# Fitting a helical minibinder to a Roadblock/LAMTOR2 domain

Let's begin with a histidine. It sits on a target helix, offering a ring that can both rest against other side chains and form hydrogen bonds. Farther along that helix come methionine, threonine and leucine, with polar loops nearby. This is our site on a Roadblock/LAMTOR2 domain-containing protein from the TACK group of archaea.

Here is the target sequence: MAVGLKPDLEKILEDLLEDLREDIVGCAFIRLNGSIIAAKLPSREDKHMVATLSATINDAARKLCVSLKRGEHLRTLIEGSGGKIVLMPIGRGVVLVAVTSEEPNLGLILIEMEKAAEYVKALLKEPRRSEFLSPV

And here is our 76-residue starting binder: SKEALEKLKAELYERLEELFERIDEKAEELGEDDPKVQELYKMLFEVSLPYYVDFEKNKEKVEKGIDAVEKALAEI

Backbone model:
């Protein structure tokens, strides 16, 4: 977990929940090694399960895109009968996860997640912060 | 029995969750890029995945994996 970035990432998650309050019920930043940077999920007991499974699915999706020559993995959408889960890789081994309501405005969710991802990318490049190697 | 499986699953869940927290504390103490911290996260991930994917099939692997992570963590 990057030192000094956790409060920023928690604020980003709070803003996502506020901006998307009718469309998502939870969100998290996780690392591909299964660790959690920040999480705002309906149950605290879900966070490591979400991180573990999301990291696995994201890595498999990335490999599938490469193997089938579909280029860079941009996101994974998992559609369940009770709602959706969106996985969005940010780089540096970080994935943004959103858990949606039953009938979400998916277009709005994707726009806001991409804005959040770009903001995190900018935070990782701030001059006053050290670069960190991803554990992935 | 089914009751014994659920009891073991719950017991190992608590140990798994505690390991996540202890490794997070080491990451804050030693740095997230510390090689020992990175190895601990890798070891723990290799346990948590089979736990969540199919505990009944993987219960011995999970228990042995948790033991190994606990031992490795105690050595630092």
């Amino acid at each position: 977990m990057a030192v000094g970035l956790k409060p920023d990432l928690e604020k980003i998650l709070e803003d996502l929940l506020e901006d998307l309050r009718e469309d998502i019920v939870g969100c998290a930043f996780i690392r591909l090694n299964g660790s959690i940077i920040a999480a705002k999920l309906p149950s605290r007991e879900d966070k490591h399960m979400v991180a573990t499974l999301s990291a696995t699915i994201n890595d498999a999706a990335r490999k599938l895109c490469v193997s089938l020559k579909r280029g860079e993995h941009l996101r994974t959408l998992i559609e369940g009968s009770g709602g959706k889960i969106v996985l969005m890789p940010i780089g540096r081994g970080v994935v943004l996860v959103a858990v949606t309501s039953e009938e979400p405005n998916l277009g709005l969710i994707l726009i806001e997640m991409e804005k959040a991802a770009e903001y995190v990318k900018a935070l990782l490049k701030e001059p006053r912060r050290s670069e960190f190697l991803s554990p992935v | 029995s089914k009751e014994a499986l659920e009891k073991l699953k719950a017991e190992l869940y608590e140990r798994l969750e505690e390991l996540f927290e202890r490794i997070d504390e080491k990451a804050e103490e030693l740095g997230e890029d510390d090689p020992k911290v990175q190895e601990l996260y890798k070891m723990l991930f290799e346990v948590s995945l089979p736990y969540y994917v199919d505990f009944e099939k993987n219960k011995e692997k999970v228990e042995k994996g948790i033991d190994a992570v606990e031992k490795a963590l105690a050595e630092i």

Every structure we discuss is computed, and so is every verdict on whether binding rises, falls or holds steady.

At the outset, the binder's first helix meets the histidine, target H48, through E17 and F20. Its second helix lays Y41, F45, S48, L49 and Y52 across the target's N33–S35 loop and the helix from H48 to T56. We compare each design with the best so far, which we call the parent.

## 1. F45L and Y52I

The predicted binding outcome for F45L with Y52I, relative to the parent, is a large loss. In the parent, binder F45 touches target N33, G34, T52 and A55, while binder Y52 lies along target H48, M49, T52 and L53. The variant cannot be placed with confidence, so we have no new contacts to read. Both substitutions stay hydrophobic, which suggests that ring size or shape matters at one or both positions. We keep the parent.

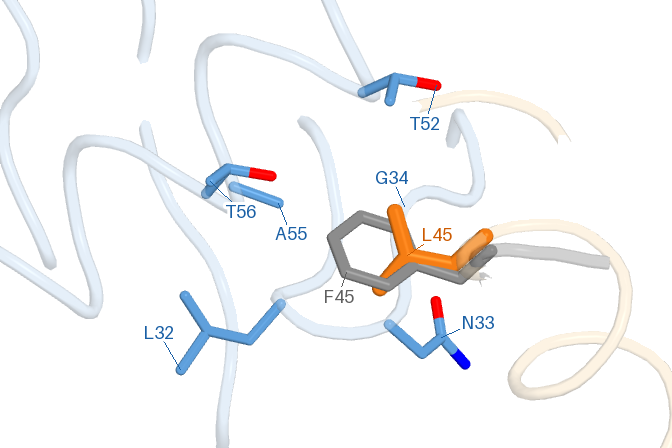
F45L near target N33, G34, T52 and A55, with the old side chain gray, the new one orange and target residues blue. Only one of the repeated predictions is pictured each time, with dashes for its possible hydrogen bonds; the discussion ignores those that don't recur across predictions.

## 2. E17H and Y52H

Predicted binding by the E17H, Y52H variant trails that of the parent. Binder H17 forms a hydrogen bond to target H48, which the glutamate simply rested against. But binder H52 keeps only target M49 from the tyrosine's broad footprint, and binder F45 loses target A55. The smaller, more polar ring may give up more than the new bond repays. Neither substitution stays.

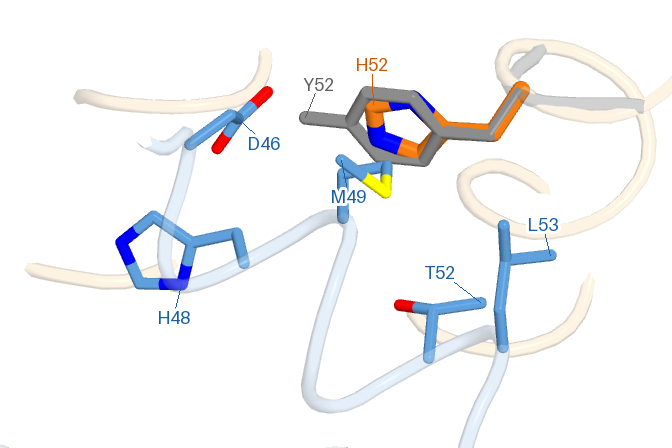
Y52H beside target H48, M49, T52 and L53.

## 3. F20Y and S48A

Engineered into the parent, F20Y and S48A are predicted to tighten binding. Binder Y20 still leans on target H48, and its added hydroxyl forms a hydrogen bond to target T52. Binder S48 used to bond to that threonine, whereas A48 only grazes it. So the threonine changes partners, and the binder's second helix gains a residue that favors helical structure. Either could help, and this pair becomes the parent.

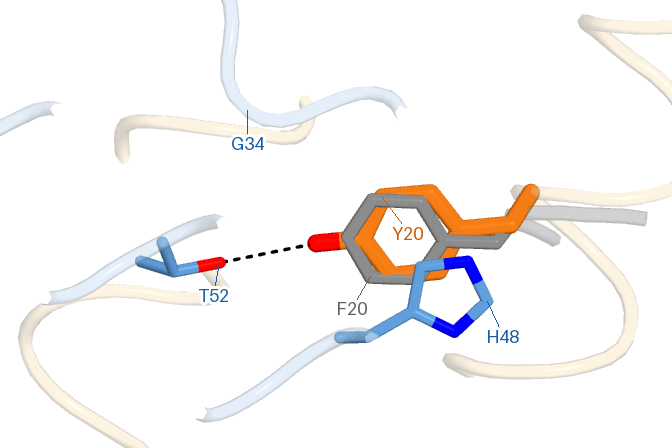
F20Y with target G34, H48 and T52.

## 4. E32K and Y52N

For E32K with Y52N, the computed outcome is a large loss. Binder E32, in a loop, had a salt bridge to target R31 and hydrogen bonds to the backbone of target M1 and A2. Binder Y52 covered target H48, M49 and T52. No reliable binding arrangement emerges for the variant. Lysine may be repelled by the arginine, and asparagine offers little hydrophobic surface, but we cannot divide the blame. The parent stands.

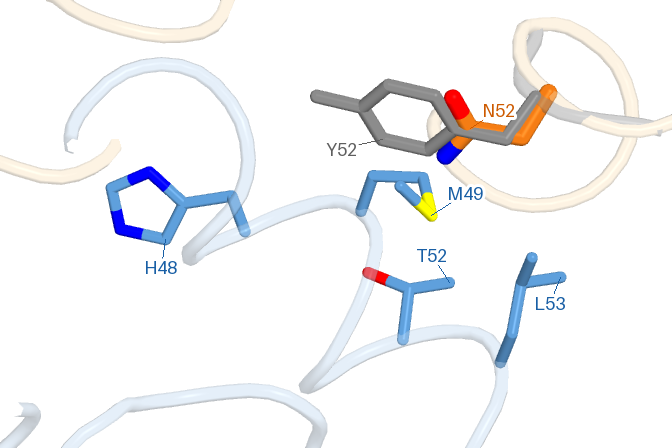
Y52N, laid onto the earlier design's pose, with target H48, M49, T52 and L53.

## 5. Y13K and E75A

Modelled binding by the Y13K, E75A variant surpasses that of the parent. On the binder's first helix, Y13 bonded to the backbone of target E45; K13 instead forms a salt bridge with target D46. Binder Y52 now touches that aspartate and hydrogen-bonds to it too. Against this, binder E17 comes close to its negative charge, and binder Y20 loses the bond to target T52.

Binder position 75, on the third helix, has no lasting target contact as either residue. The new pairing with target D46 is a tempting explanation, though nothing isolates it. We carry both substitutions forward.

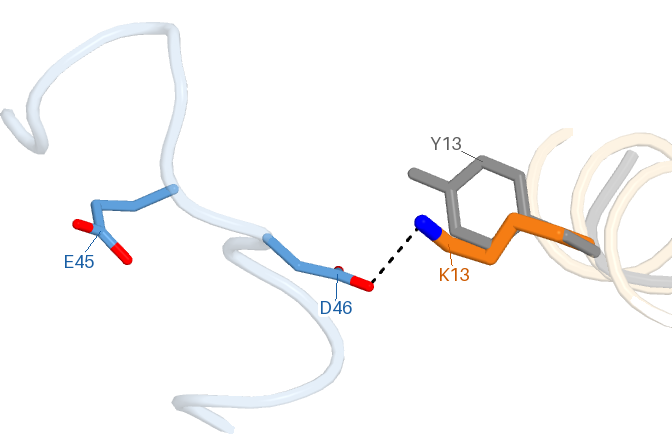
Y13K next to target E45 and D46.

## 6. E17D and Y52F

Introduced together, E17D and Y52F are expected to preserve binding. The shorter binder D17 hardly reaches target H48, giving up the hydrogen bond that E17 makes in this parent, but also escaping the like charge of target D46. Binder F52 cannot hydrogen-bond to that aspartate, yet still touches it along with target H48, M49 and T52. The ring may matter more than its hydroxyl, or the effects may cancel. The parent remains.

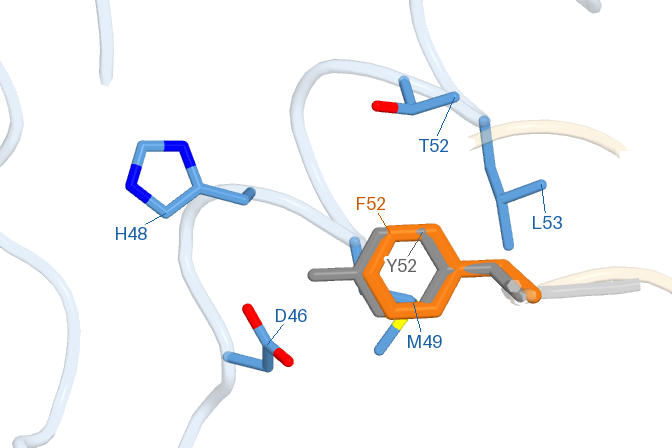
Y52F among target D46, H48, M49 and T52.

## 7. Y52F and A68S

Pair Y52F with A68S, and the predicted outcome is a loss. Binder F52 retains target H48, M49 and T52, but target D46 slips away from both this ring and binder K13. Binder E17 is relieved of that nearby charge, Y20 regains its bond to target T52, and F45 trades target N33 for A55.

Neither alanine nor serine at binder position 68 steadily touches the target. Serine might weaken the third helix, but the contacts don't settle the cause. We take neither substitution.

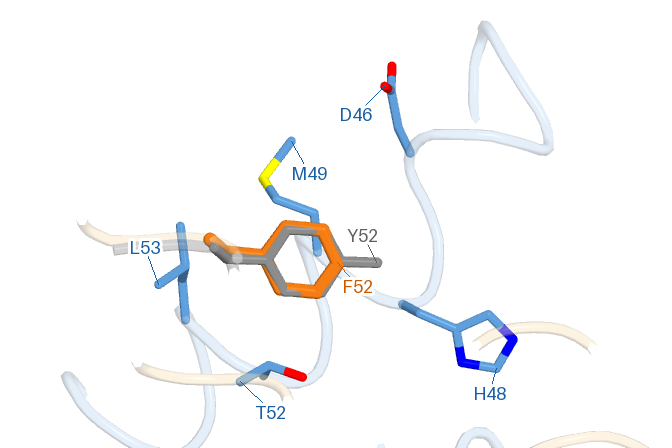
Y52F with target D46, H48, M49, T52 and L53.

## 8. F45S and Y52W

Predicted binding by the F45S, Y52W variant falls far behind that of the parent. Binder S45 only brushes target N33, G34 and T52, where phenylalanine sat snugly. Glycine has no side chain, so a broad ring can lie close to the loop there, and serine probably leaves a gap. Binder W52, despite its size, holds just target D46 and M49, losing H48, T52 and the hydrogen bond. We stay with the parent.

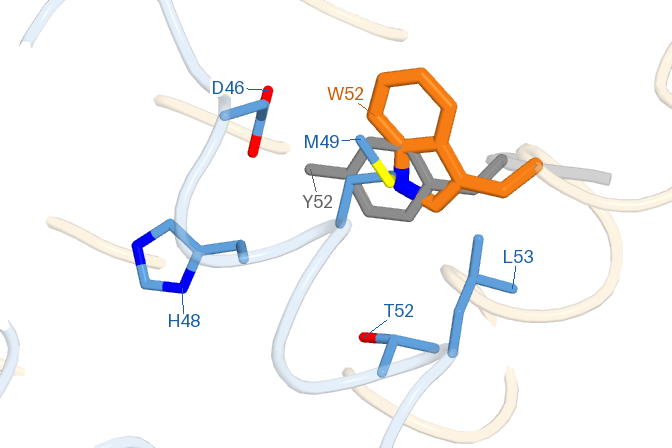
Y52W against target D46, H48, M49 and T52.

## 9. F45L and L49E

Built into the parent, F45L and L49E are predicted to loosen binding sharply. Binder L45 keeps target N33 and T52 but misses G34. Binder E49 keeps target T56 but loses T52, and it puts a charge where leucine could nestle against threonine methyl groups. Binder Y20 and A48 pick up contacts with target T52, and binder Y52 reaches target L53, apparently without making up the difference. Both substitutions are dropped.

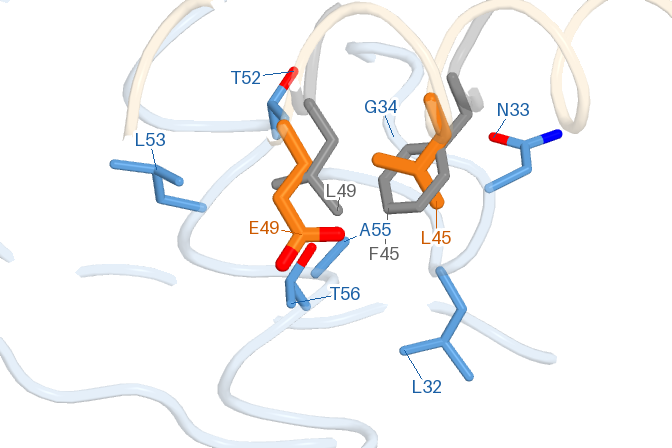
F45L and L49E facing target N33, G34, T52 and T56.

## 10. F45H and L49H

With histidine at both positions, F45H and L49H, the computed outcome is a loss. Binder H45 touches target N33, G34 and T52, just as phenylalanine did, while binder H49 holds target T56 and lets go of T52. Binder Y20 and A48 again engage target T52.

Notice that this setback is milder than the previous one. A flat ring at binder position 45 may preserve the fit, with polarity at either position exacting a price. The parent is unchanged.

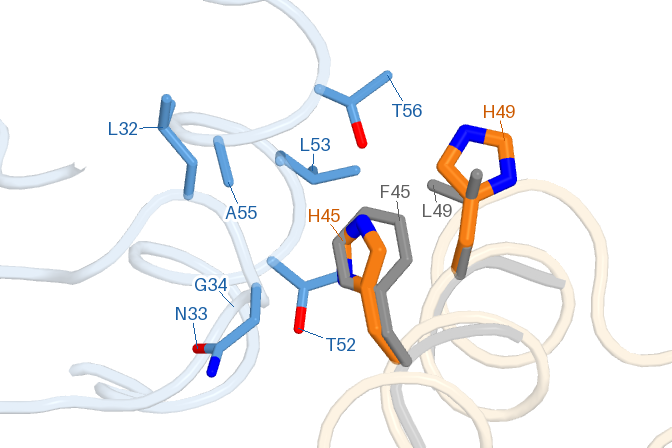
F45H and L49H facing target N33, G34, T52 and T56.

## 11. Y41R and V53M

Binding by the Y41R, V53M variant is predicted to surpass that of the parent. Binder V53 scarcely reached target L53, and the longer, flexible methionine settles against it, a natural hydrophobic pairing. Binder R41 keeps the tyrosine's contacts with target N33 and S35. It approaches the like charge of target R31, but binder E32 now lies against that target arginine as well and may soften the repulsion. We cannot credit either substitution alone, and both enter the parent.

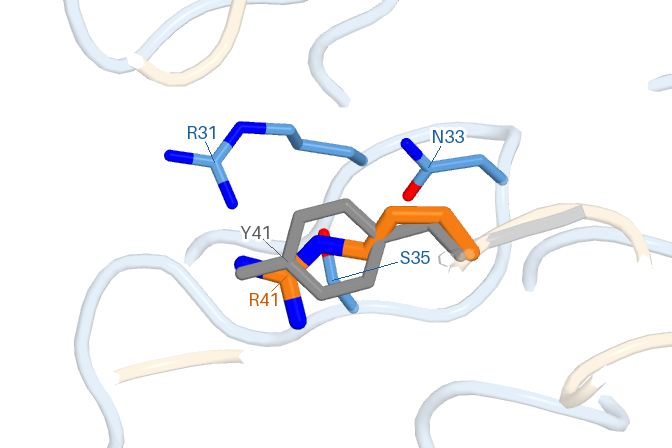
Y41R beside target R31, N33 and S35.

## 12. E17W and Y52F

In this new parent, E17W and Y52F preserve predicted binding. Binder W17 rests against target H48 and removes the negative charge near target D46. Binder F52 keeps target H48, M49 and T52, but both it and binder K13 lose their hold on D46. Gains and losses may balance, and the links to that aspartate seem dispensable in this setting. We retain the parent.

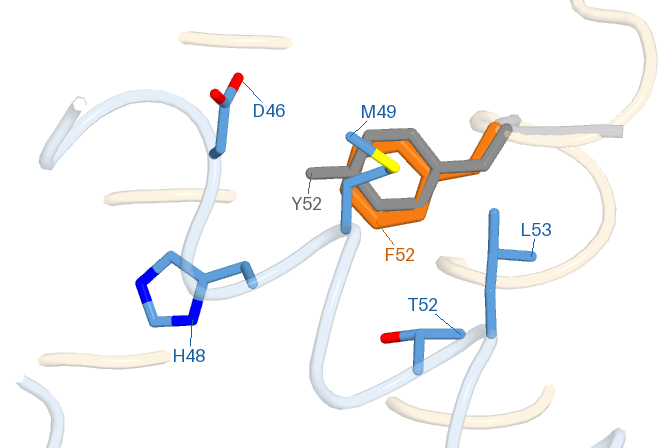
Y52F near target D46, H48, M49 and T52.

## 13. R41Y and Y52H

The modelled outcome for R41Y with Y52H is a large loss. The restored binder Y41 still touches target N33 and S35, while binder E32 gains target M1 and lies less closely against target R31. Binder H52 retains target M49 and T52 but loses D46 and H48. Since tyrosine served at position 41 in earlier parents, suspicion falls on the histidine, though the reversal may contribute. Neither is adopted.

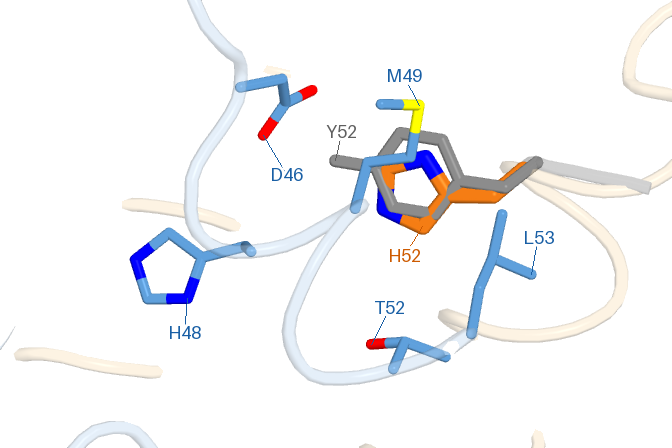
Y52H with target D46, H48, M49 and T52.

## 14. F45S and Y52W

Tried on the current parent, the F45S, Y52W variant trails far behind in predicted binding. Binder S45 skims target N33 and G34 and loses T52. Binder W52 touches only target M49 and T52, and binder M53 parts from target L53. As in design 8, the phenylalanine's coverage is gone and the tryptophan misses target H48, so extra bulk at one position doesn't appear to rescue the other. The parent stays.

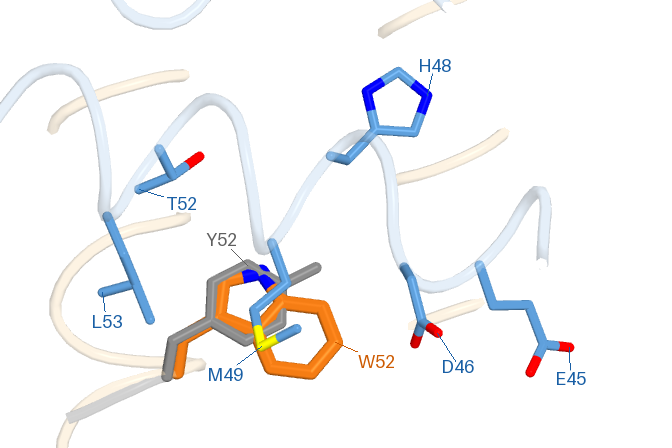
Y52W alongside target D46, H48, M49 and T52.

## 15. E32P and R41A

Placed in the parent, E32P and R41A are expected to loosen binding greatly. Proline at binder position 32 removes the salt bridge to target R31 and restricts the loop's backbone. It touches target F132 instead, while binder D33 meets target S134. Binder A41 loses target S35 and barely reaches N33. The new contacts with the target's tail seem a poor exchange, and we discard both substitutions.

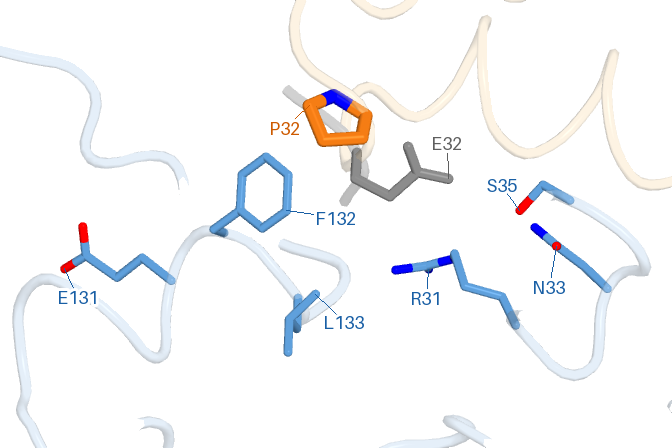
E32P with target R31, N33, S35 and F132.

## 16. G31N and R41M

For G31N with R41M, the predicted outcome is a large loss. Binder M41 removes the like charge near target R31 but only grazes N33 and S35. Those polar residues may prefer a long side chain with a polar end, which both arginine and tyrosine supply. Binder position 31 has no steady target contact before or after, though losing glycine could strain its loop. We keep the parent.

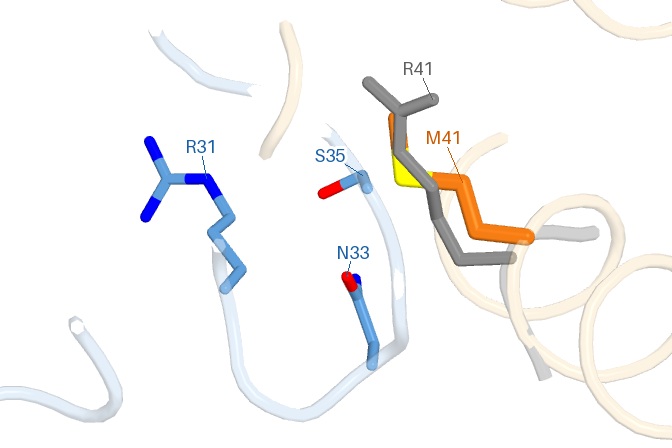
R41M beside target R31, N33 and S35.

## What this target wants

The best design overall is design 11, which carries Y13K, F20Y, Y41R, S48A, V53M and E75A. Its interface is modelled with confidence, and its predicted binding is far better than that of our starting binder.

Here is its sequence: SKEALEKLKAELKERLEELYERIDEKAEELGEDDPKVQELRKMLFEVALPYYMDFEKNKEKVEKGIDAVEKALAAI

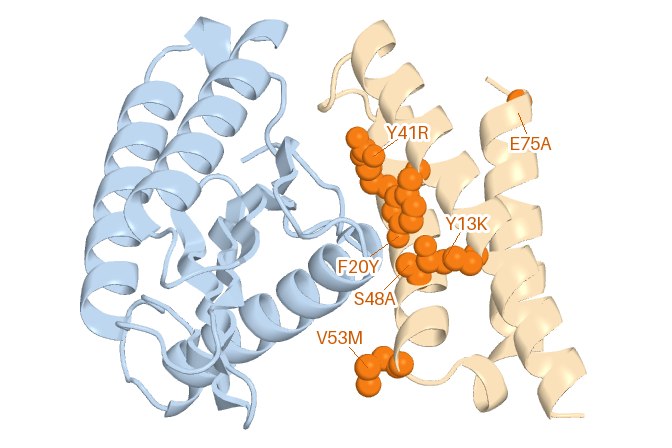
The whole final complex, with the target pale blue, the binder pale orange and side chains that differ from the start as orange spheres.

Remember that the substitutions came in pairs, so our preferences for single positions are inferences. The predictions favor an interface carried by the binder's second helix. They favor phenylalanine at 45 over target N33, G34 and T52, leucine at 49 against target T52 and T56, and tyrosine at 52 across target D46, H48, M49 and T52. Phenylalanine can sometimes stand in for that tyrosine.

Around this core, they favor binder methionine at 53 reaching target L53, together with arginine at 41 along target N33 and S35. They also favor binder glutamate at 32 paired with target R31, lysine at 13 near target D46, and tyrosine at 20 against target H48, accompanied by alanine at 48. Binder position 17 appears more forgiving.

The predictions argue against shrinking binder position 45 or making it polar, putting polar residues at 49, and replacing the six-membered ring at 52 with isoleucine, asparagine, histidine or tryptophan. They also disfavor designs that give up the binder's acid at 32 or put alanine or methionine at 41.